# A minibinder on the helical face of a hemerythrin-like protein

The binder covered a helical surface on a hemerythrin-like domain-containing protein from candidate division NC10, where aromatic and aliphatic side chains lay among arginines, glutamates and glutamines. All structures and outcomes here were computed, and experiments might show otherwise.

Target sequence: MKQRKDGDQDLSENAQALLDALATTGRAVRLASLTGGLDDLTSQWARHVEEAEDVWFPRLVAGGPEADGPVGFCLAEHAALTARLAELAATRPTPEWLREAELLIGRLIQHLFIEARILQPLLVRTTSKAPALRANHPLQEKGKR

Starting minibinder, 85 residues: MSEAEKELKRLAEEFGVDWEGLRKYLEYYKKSPRNAKYFIKHLIITLKDFKKDPSPENVAAFKFFANLDKYADLAEEAEEEEEEE

Co-folded model of the target and the binder:
Amino acid sequence: MKQRKDGDQDLSENAQALLDALATTGRAVRLASLTGGLDDLTSQWARHVEEAEDVWFPRLVAGGPEADGPVGFCLAEHAALTARLAELAATRPTPEWLREAELLIGRLIQHLFIEARILQPLLVRTTSKAPALRANHPLQEKGKR
Amino acid sequence: MSEAEKELKRLAEEFGVDWEGLRKYLEYYKKSPRNAKYFIKHLIITLKDFKKDPSPENVAAFKFFANLDKYADLAEEAEEEEEEE
């Protein structure tokens, strides 16, 4: 359980570093390093989304209805953030691009904080209580490893 | 209180969202004032999007943030249960 957070910790730290670079108004900010940082972040984000949606969100839902709202919200956030990261990657960096990237990275950091603050404690509780996982299993039987 | 925070308060009150519960959650971001700024901005955007266009996605986001203190309380209870075990 604690090892699942290692990847999210790296994601959160890299997002924070990129946000700090985007928010700096100094003249030394280089667009090439920002776009490279965004590419790295996008790869880490995709891995986070895959793990959360394939492994942890099904366990949350199986543990009871309390997580339905938070999981539904995070699924929508995953889709929205993924789409906007792709749009930025396809767009030429301009001053508007920089502002949009800053807002997007801030939203991504907020999303990771919500997962850590709200979903992660609920996930740990479901594992400790050993809920009936088969009740939520009708079409998915893998991804527990 | 910042202008963004005042706007968030007005919007929360307009929609019947418990401002004190929301403010309590915002205090958790105090270790990173920059992140709190972006959190406030996105909450304002969420409420305005819901007001302009209550699509299923915007309703879901509104409902989540309107109940954010409730979800935070549930998570805190889960942490306390684990610590007692």

The binder's second helix faced target Phe113 and Arg117. Its third crossed the region around target Leu19, Glu102 and Arg107, and its fourth ran from target Pro70 and Phe73 past Ile118 to Lys129.

## Histidine for Phe39, valine for Tyr71

With histidine in place of Phe39 and valine in place of Tyr71, the predicted association deteriorated sharply. Phe39 had rested against target Gln110, and Tyr71 against Pro70 and Ile118. The candidate could not be placed reliably, so the loss of those contacts was only a possible cause.

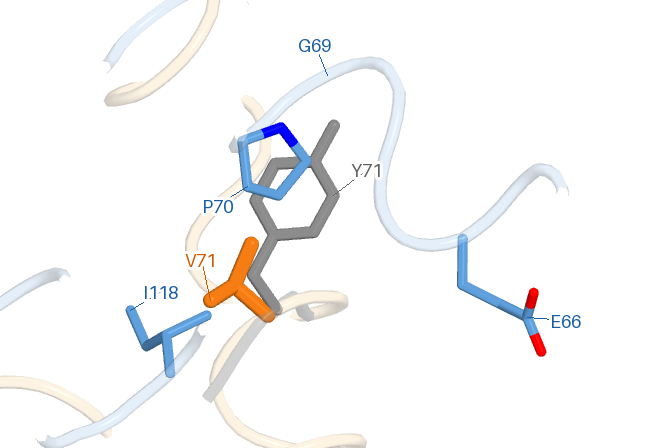
Valine (orange) in place of binder Tyr71 (gray), with target Glu66, Gly69, Pro70 and Ile118 in blue. Here and below, any dashes link polar atoms that lie close in one sampled model; the text counts only contacts that most of the models share.

## Phenylalanine for Tyr29, glutamine for Glu81

When the binder carried phenylalanine in place of Tyr29 and glutamine in place of Glu81, its complex was expected to form about as readily. The ring at 29 still met target Phe113 without its hydroxyl, while neutral Gln81 gave up a salt bridge to target Lys129. The starting design was retained.

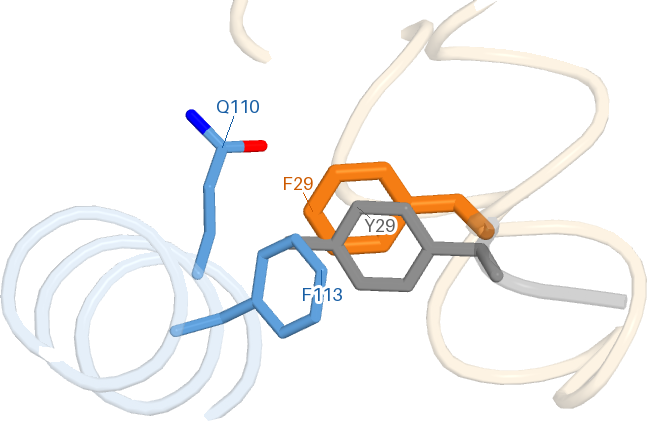
Phenylalanine in place of Tyr29, beside target Gln110 and Phe113.

## Asparagine for Phe64, tyrosine for Ala72

The candidate with asparagine in place of Phe64 and tyrosine in place of Ala72 was predicted to bind far worse. Phe64 had covered a hydrophobic patch of target Pro70, Phe73, Ile114 and Ile118, whereas Ala72 had only grazed Arg117 and Ile118. No dependable arrangement emerged, perhaps because an amide suited the patch poorly or the tyrosine lacked room.

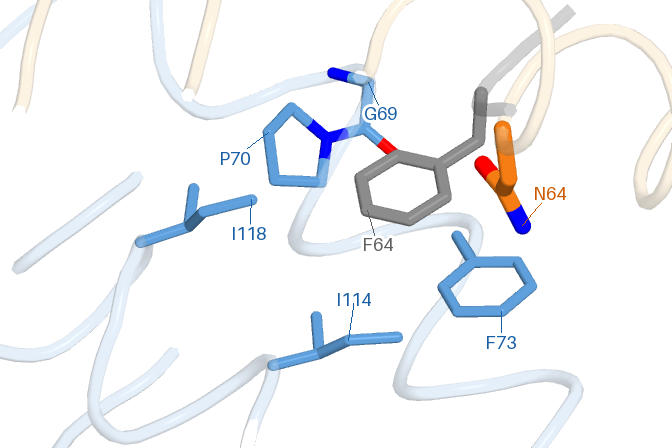
Asparagine in place of Phe64, overlaid on the earlier pose, with target Pro70, Phe73, Ile114 and Ile118.

## Leucine for Tyr38, tryptophan for Phe64

With leucine in place of Tyr38 and tryptophan in place of Phe64, the modelled association deteriorated greatly. Tyr38 had touched target Leu19 and Gly106 and hydrogen-bonded to Glu102. The new geometry was uncertain, though tryptophan may have been too large for the hydrophobic patch.

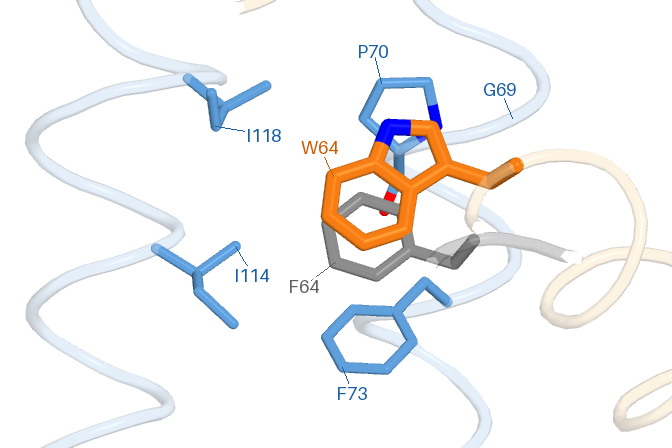
Tryptophan in place of Phe64, among target Pro70, Phe73, Ile114 and Ile118.

## Tyrosine for Phe64, aspartate for Glu82

Given tyrosine in place of Phe64 and aspartate in place of Glu82, the complex was expected to form far less readily. Burying a hydroxyl in the patch could have been costly, and aspartate might have fallen short of target Val124, which Glu82 had reached. No trustworthy structure was available to test either idea.

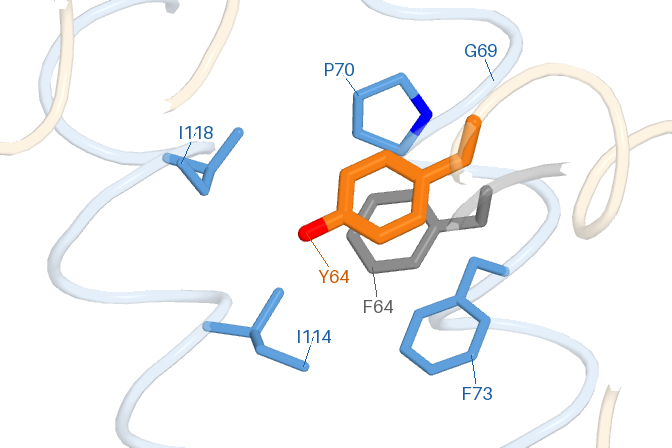
Tyrosine in place of Phe64, near target Pro70, Phe73, Ile114 and Ile118.

## Asparagine for Tyr71, lysine for Glu85

The candidate with asparagine in place of Tyr71 and lysine in place of Glu85 was predicted to bind worse. Asn71 kept target Ile118 but lost Pro70. Lys85, at the binder's previously unengaged tip, hydrogen-bonded to the backbone of target Ser128, which apparently did not make up for the missing ring.

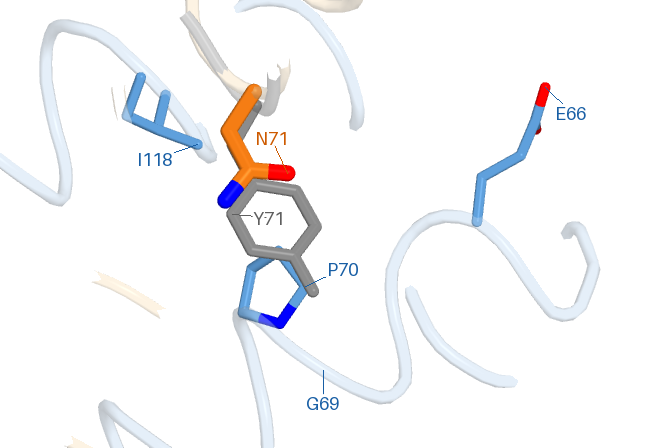
Asparagine in place of Tyr71, near target Pro70 and Ile118.

## Leucine for Tyr38, isoleucine for Glu82

With leucine in place of Tyr38 and isoleucine in place of Glu82, the predicted association improved. Leu38 stayed against target Leu19 and Glu102 without the former hydrogen bond, and Ile82 reached Pro121 as well as Val124. Binder Ala78 and Glu81 also gained contact with target Leu122 and Arg125, respectively. A closer nonpolar fit plausibly helped, and both substitutions were carried forward.

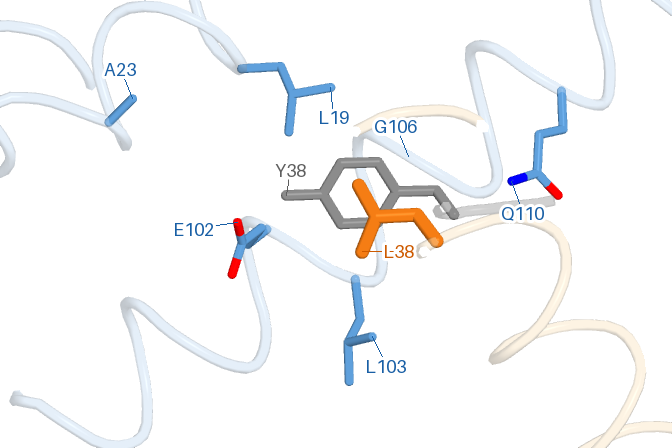
Leucine in place of Tyr38, with target Leu19, Glu102, Leu103 and Gly106.

## Phenylalanine for Tyr29, aspartate for Glu76

When this new design received phenylalanine in place of Tyr29 and aspartate in place of Glu76, its complex was expected to form more readily. Phe29 kept target Phe113 but left Gln110. Asp76 formed a salt bridge with target Arg117, whereas the longer glutamate had lacked a steady partner. That bridge seemed the likelier cause, although it was not tested alone. Both substitutions were kept.

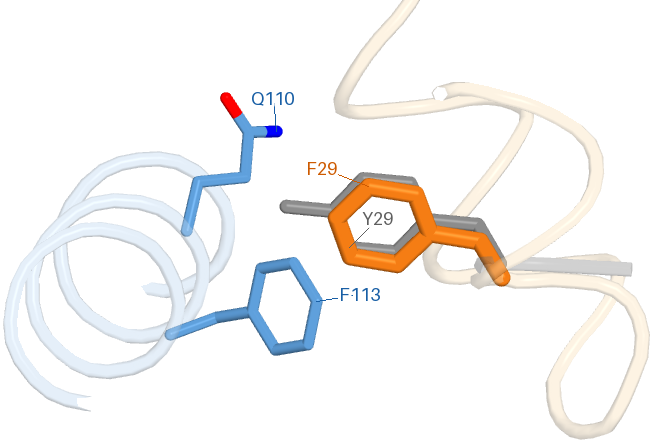
Phenylalanine in place of Tyr29, near target Gln110 and Phe113.

## Valine for Phe64, aspartate for Glu81

The candidate with valine in place of Phe64 and aspartate in place of Glu81 was predicted to bind far worse than the best design so far. Asp81 preserved a salt bridge to target Arg125, but Val64 held only Phe73, losing Pro70 and Ile114. Binder Arg34 also parted from target Asp20. Hydrophobicity without a ring's reach appeared insufficient at 64.

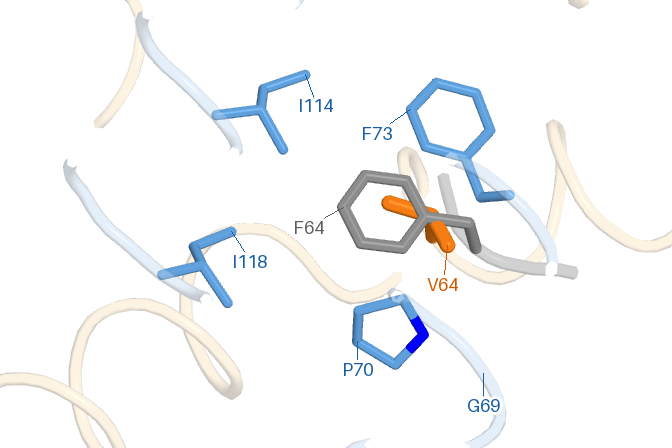
Valine in place of Phe64, with target Pro70, Phe73 and Ile114.

## Methionine for Asn35, phenylalanine for Leu68

With methionine in place of Asn35 and phenylalanine in place of Leu68, the computed association deteriorated. Met35 traded a hydrogen bond to target Gln16 for contact with Ile109. Phe68 newly reached target Ile118, and binder Tyr25 hydrogen-bonded to Gln110. These gains left the decline unexplained, unless the lost bond outweighed them.

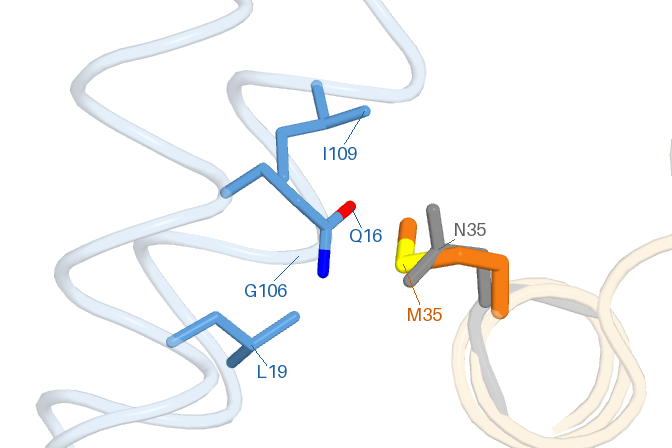
Methionine in place of Asn35, near target Gln16, Leu19 and Ile109.

## Valine for Leu38, lysine for Glu57

Given valine in place of Leu38 and lysine in place of Glu57, the complex was expected to form much less readily. Val38 met target Gly106 instead of Leu19 and Glu102, and Lys57 merely brushed Ala76, where glutamate had rested. Binder Phe39 gained a backbone hydrogen bond to target Gln110, but Arg34 lost its polar links to Leu19 and Glu102, suggesting that the third helix had shifted.

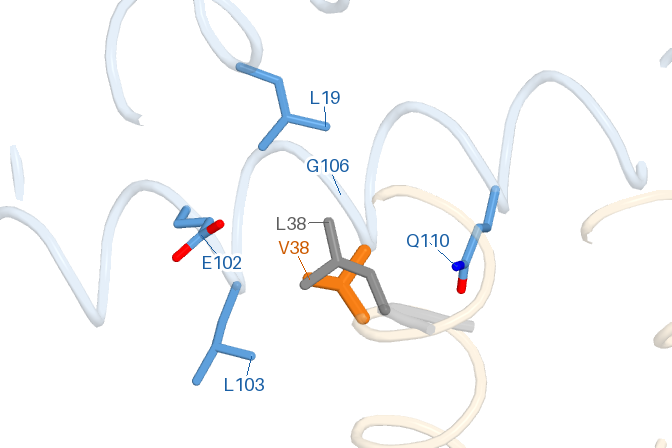
Valine in place of Leu38, with target Leu19, Glu102 and Gly106.

## Phenylalanine for Leu38, glutamate for Asp76

The candidate with phenylalanine in place of Leu38 and glutamate in place of Asp76 was predicted to bind far worse. Phe38 kept target Leu19 and made a backbone hydrogen bond to Gln110, but left Glu102. Binder Arg34 again lost its links, and Glu76 failed to bridge to target Arg117. Either disruption could have been responsible.

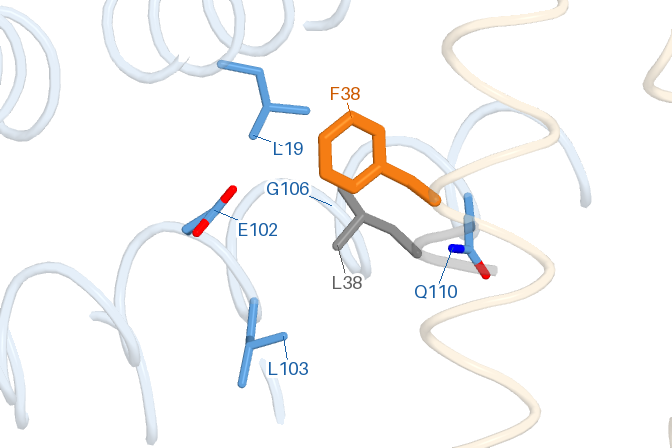
Phenylalanine in place of Leu38, with target Leu19, Glu102 and Gln110.

## Asparagine for Phe29, lysine for Leu68

With asparagine in place of Phe29 and lysine in place of Leu68, the modelled association deteriorated severely, leaving the binder's position unresolved. Removing the ring that met target Phe113 was one plausible cause. Leu68 had made no lasting contact, but a charge there might also have been disruptive.

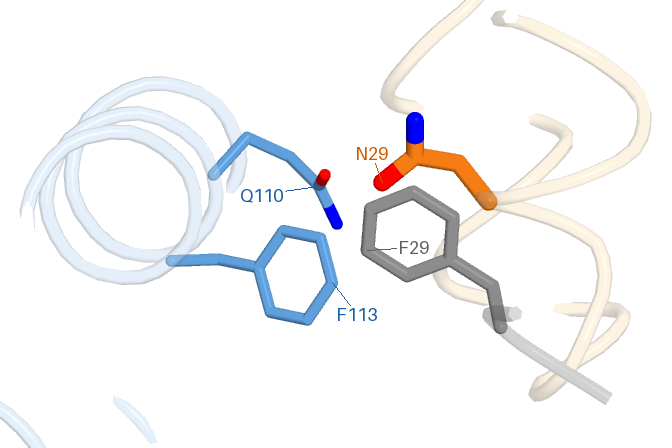
Asparagine in place of Phe29, beside target Gln110 and Phe113.

## Asparagine for His42, leucine for Ala61

When the binder carried asparagine in place of His42 and leucine in place of Ala61, its complex was expected to form more readily. Asn42 stayed against target Arg107, exchanging hydrogen bonds to Arg107 and Gln110 for one to the backbone of Leu103, a residue that binder Leu38 now touched too. Leu61 extended beyond target Phe73 to Ala76 and Glu77, probably filling space that alanine had left open. The pair joined the best design so far.

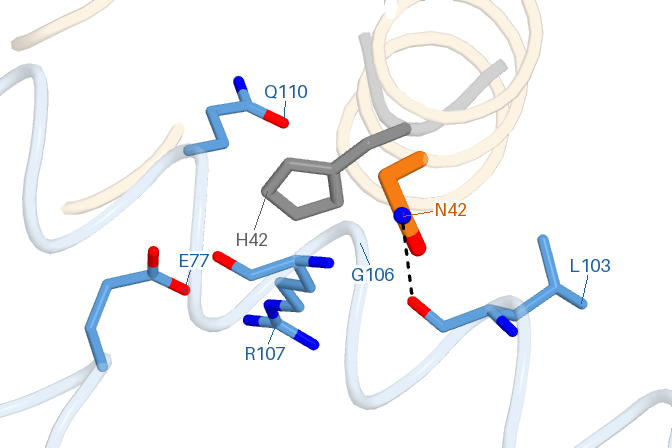
Asparagine in place of His42, with target Leu103, Arg107 and Gln110.

## Serine for Ala75, glutamate for Ala78

The candidate with serine in place of Ala75 and glutamate in place of Ala78 was predicted to bind much worse. Ser75 left target Ile118 and Pro121 to hydrogen-bond with Arg117, while Glu78 kept Pro121 but lost Leu122 and Arg125. Binder Leu61, Phe65 and Glu81 also lost contacts, as though the small alanines had let the whole helix sit close.

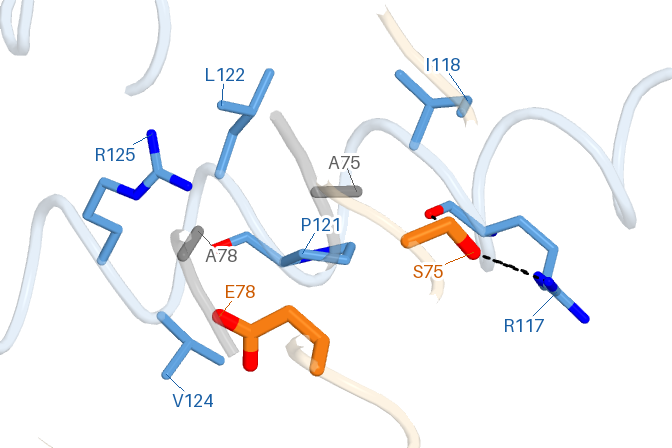
Serine in place of Ala75 and glutamate in place of Ala78, with target Arg117, Ile118, Pro121 and Arg125.

## Leucine for Tyr28, glutamate for Ala78

With leucine in place of Tyr28 and glutamate in place of Ala78, the predicted association deteriorated. Leu28 touched target Phe113 and Arg117 but lacked tyrosine's hydrogen bond to the arginine. Glu78 left its site around target Pro121 to pair with Arg117, while binder Asp76 lost that partner and Ala75 lost Ile118 and Pro121. The new bridge seemed to come at the expense of the existing fit.

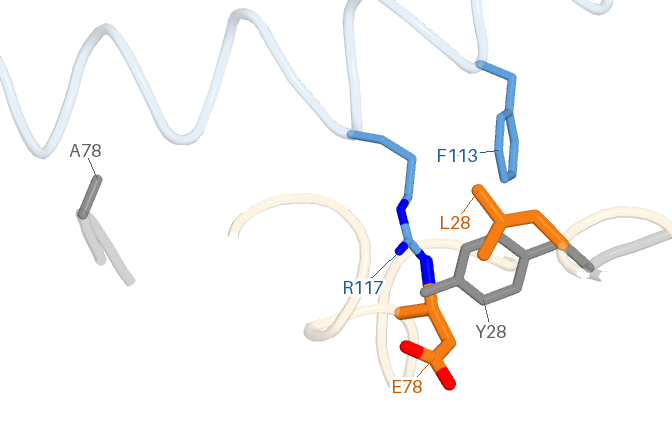
Glutamate in place of Ala78 and leucine in place of Tyr28, with the old binder overlaid on the new pose near target Phe113 and Arg117.

## Isoleucine for Thr46, glutamate for Ala78

Given isoleucine in place of Thr46 and glutamate in place of Ala78, the complex was expected to form far less readily. Ile46 newly met target Arg107, and binder Leu74 reached Leu122. However, Glu78 retained only target Pro121, and binder Ile82 lost Val124 and Arg125, suggesting that glutamate had displaced the end of the helix.

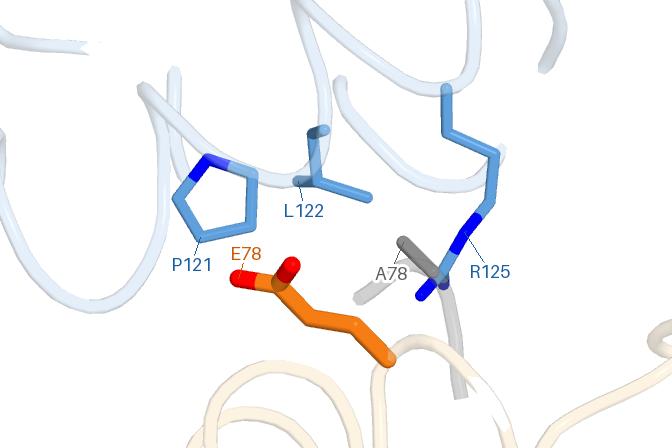
Glutamate in place of Ala78, near target Pro121, Leu122 and Arg125.

## What this target wanted from a binder

The best design overall combined Phe29, Leu38, Asn42, Leu61, Asp76 and Ile82. It was predicted to bind far better than the start, with a confidently modelled interface.

Final sequence: MSEAEKELKRLAEEFGVDWEGLRKYLEYFKKSPRNAKLFIKNLIITLKDFKKDPSPENVALFKFFANLDKYADLADEAEEEIEEE

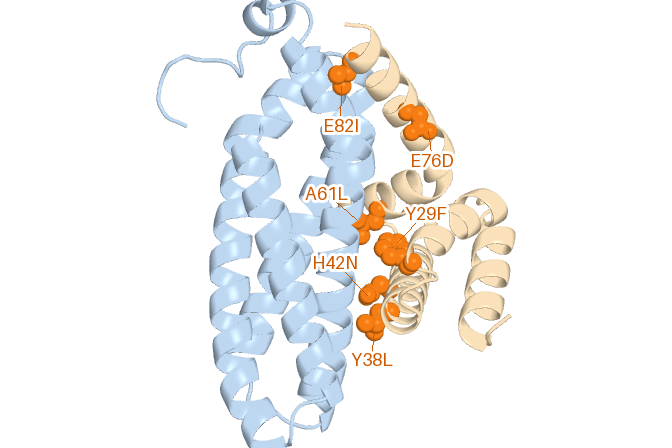
The final complex, with the target pale blue, the binder pale orange and the substituted side chains as orange spheres.

Because substitutions came in pairs, preferences at single positions remained inferences. The predictions favored phenylalanine at binder position 64 and tyrosine at 71 over the target's patch around Pro70 and Ile118, with leucine at 61 beside Phe73 and aromatic rings at 28 and 29 against Phe113. Near target Pro121 they favored alanines at 75 and 78, followed by isoleucine at 82. At 38, leucine suited the surface around target Leu19 and Glu102.

The favored polar links joined binder Arg34 to target Glu102, Asn35 to Gln16, Asn42 to the Leu103 backbone, Asp76 to Arg117, and Glu81 to Arg125 and Lys129. The predictions disfavored candidates that replaced Phe64, removed interface rings at 28, 29 or 71, put valine or phenylalanine at 38, or introduced glutamate at 78, even when new contacts appeared elsewhere.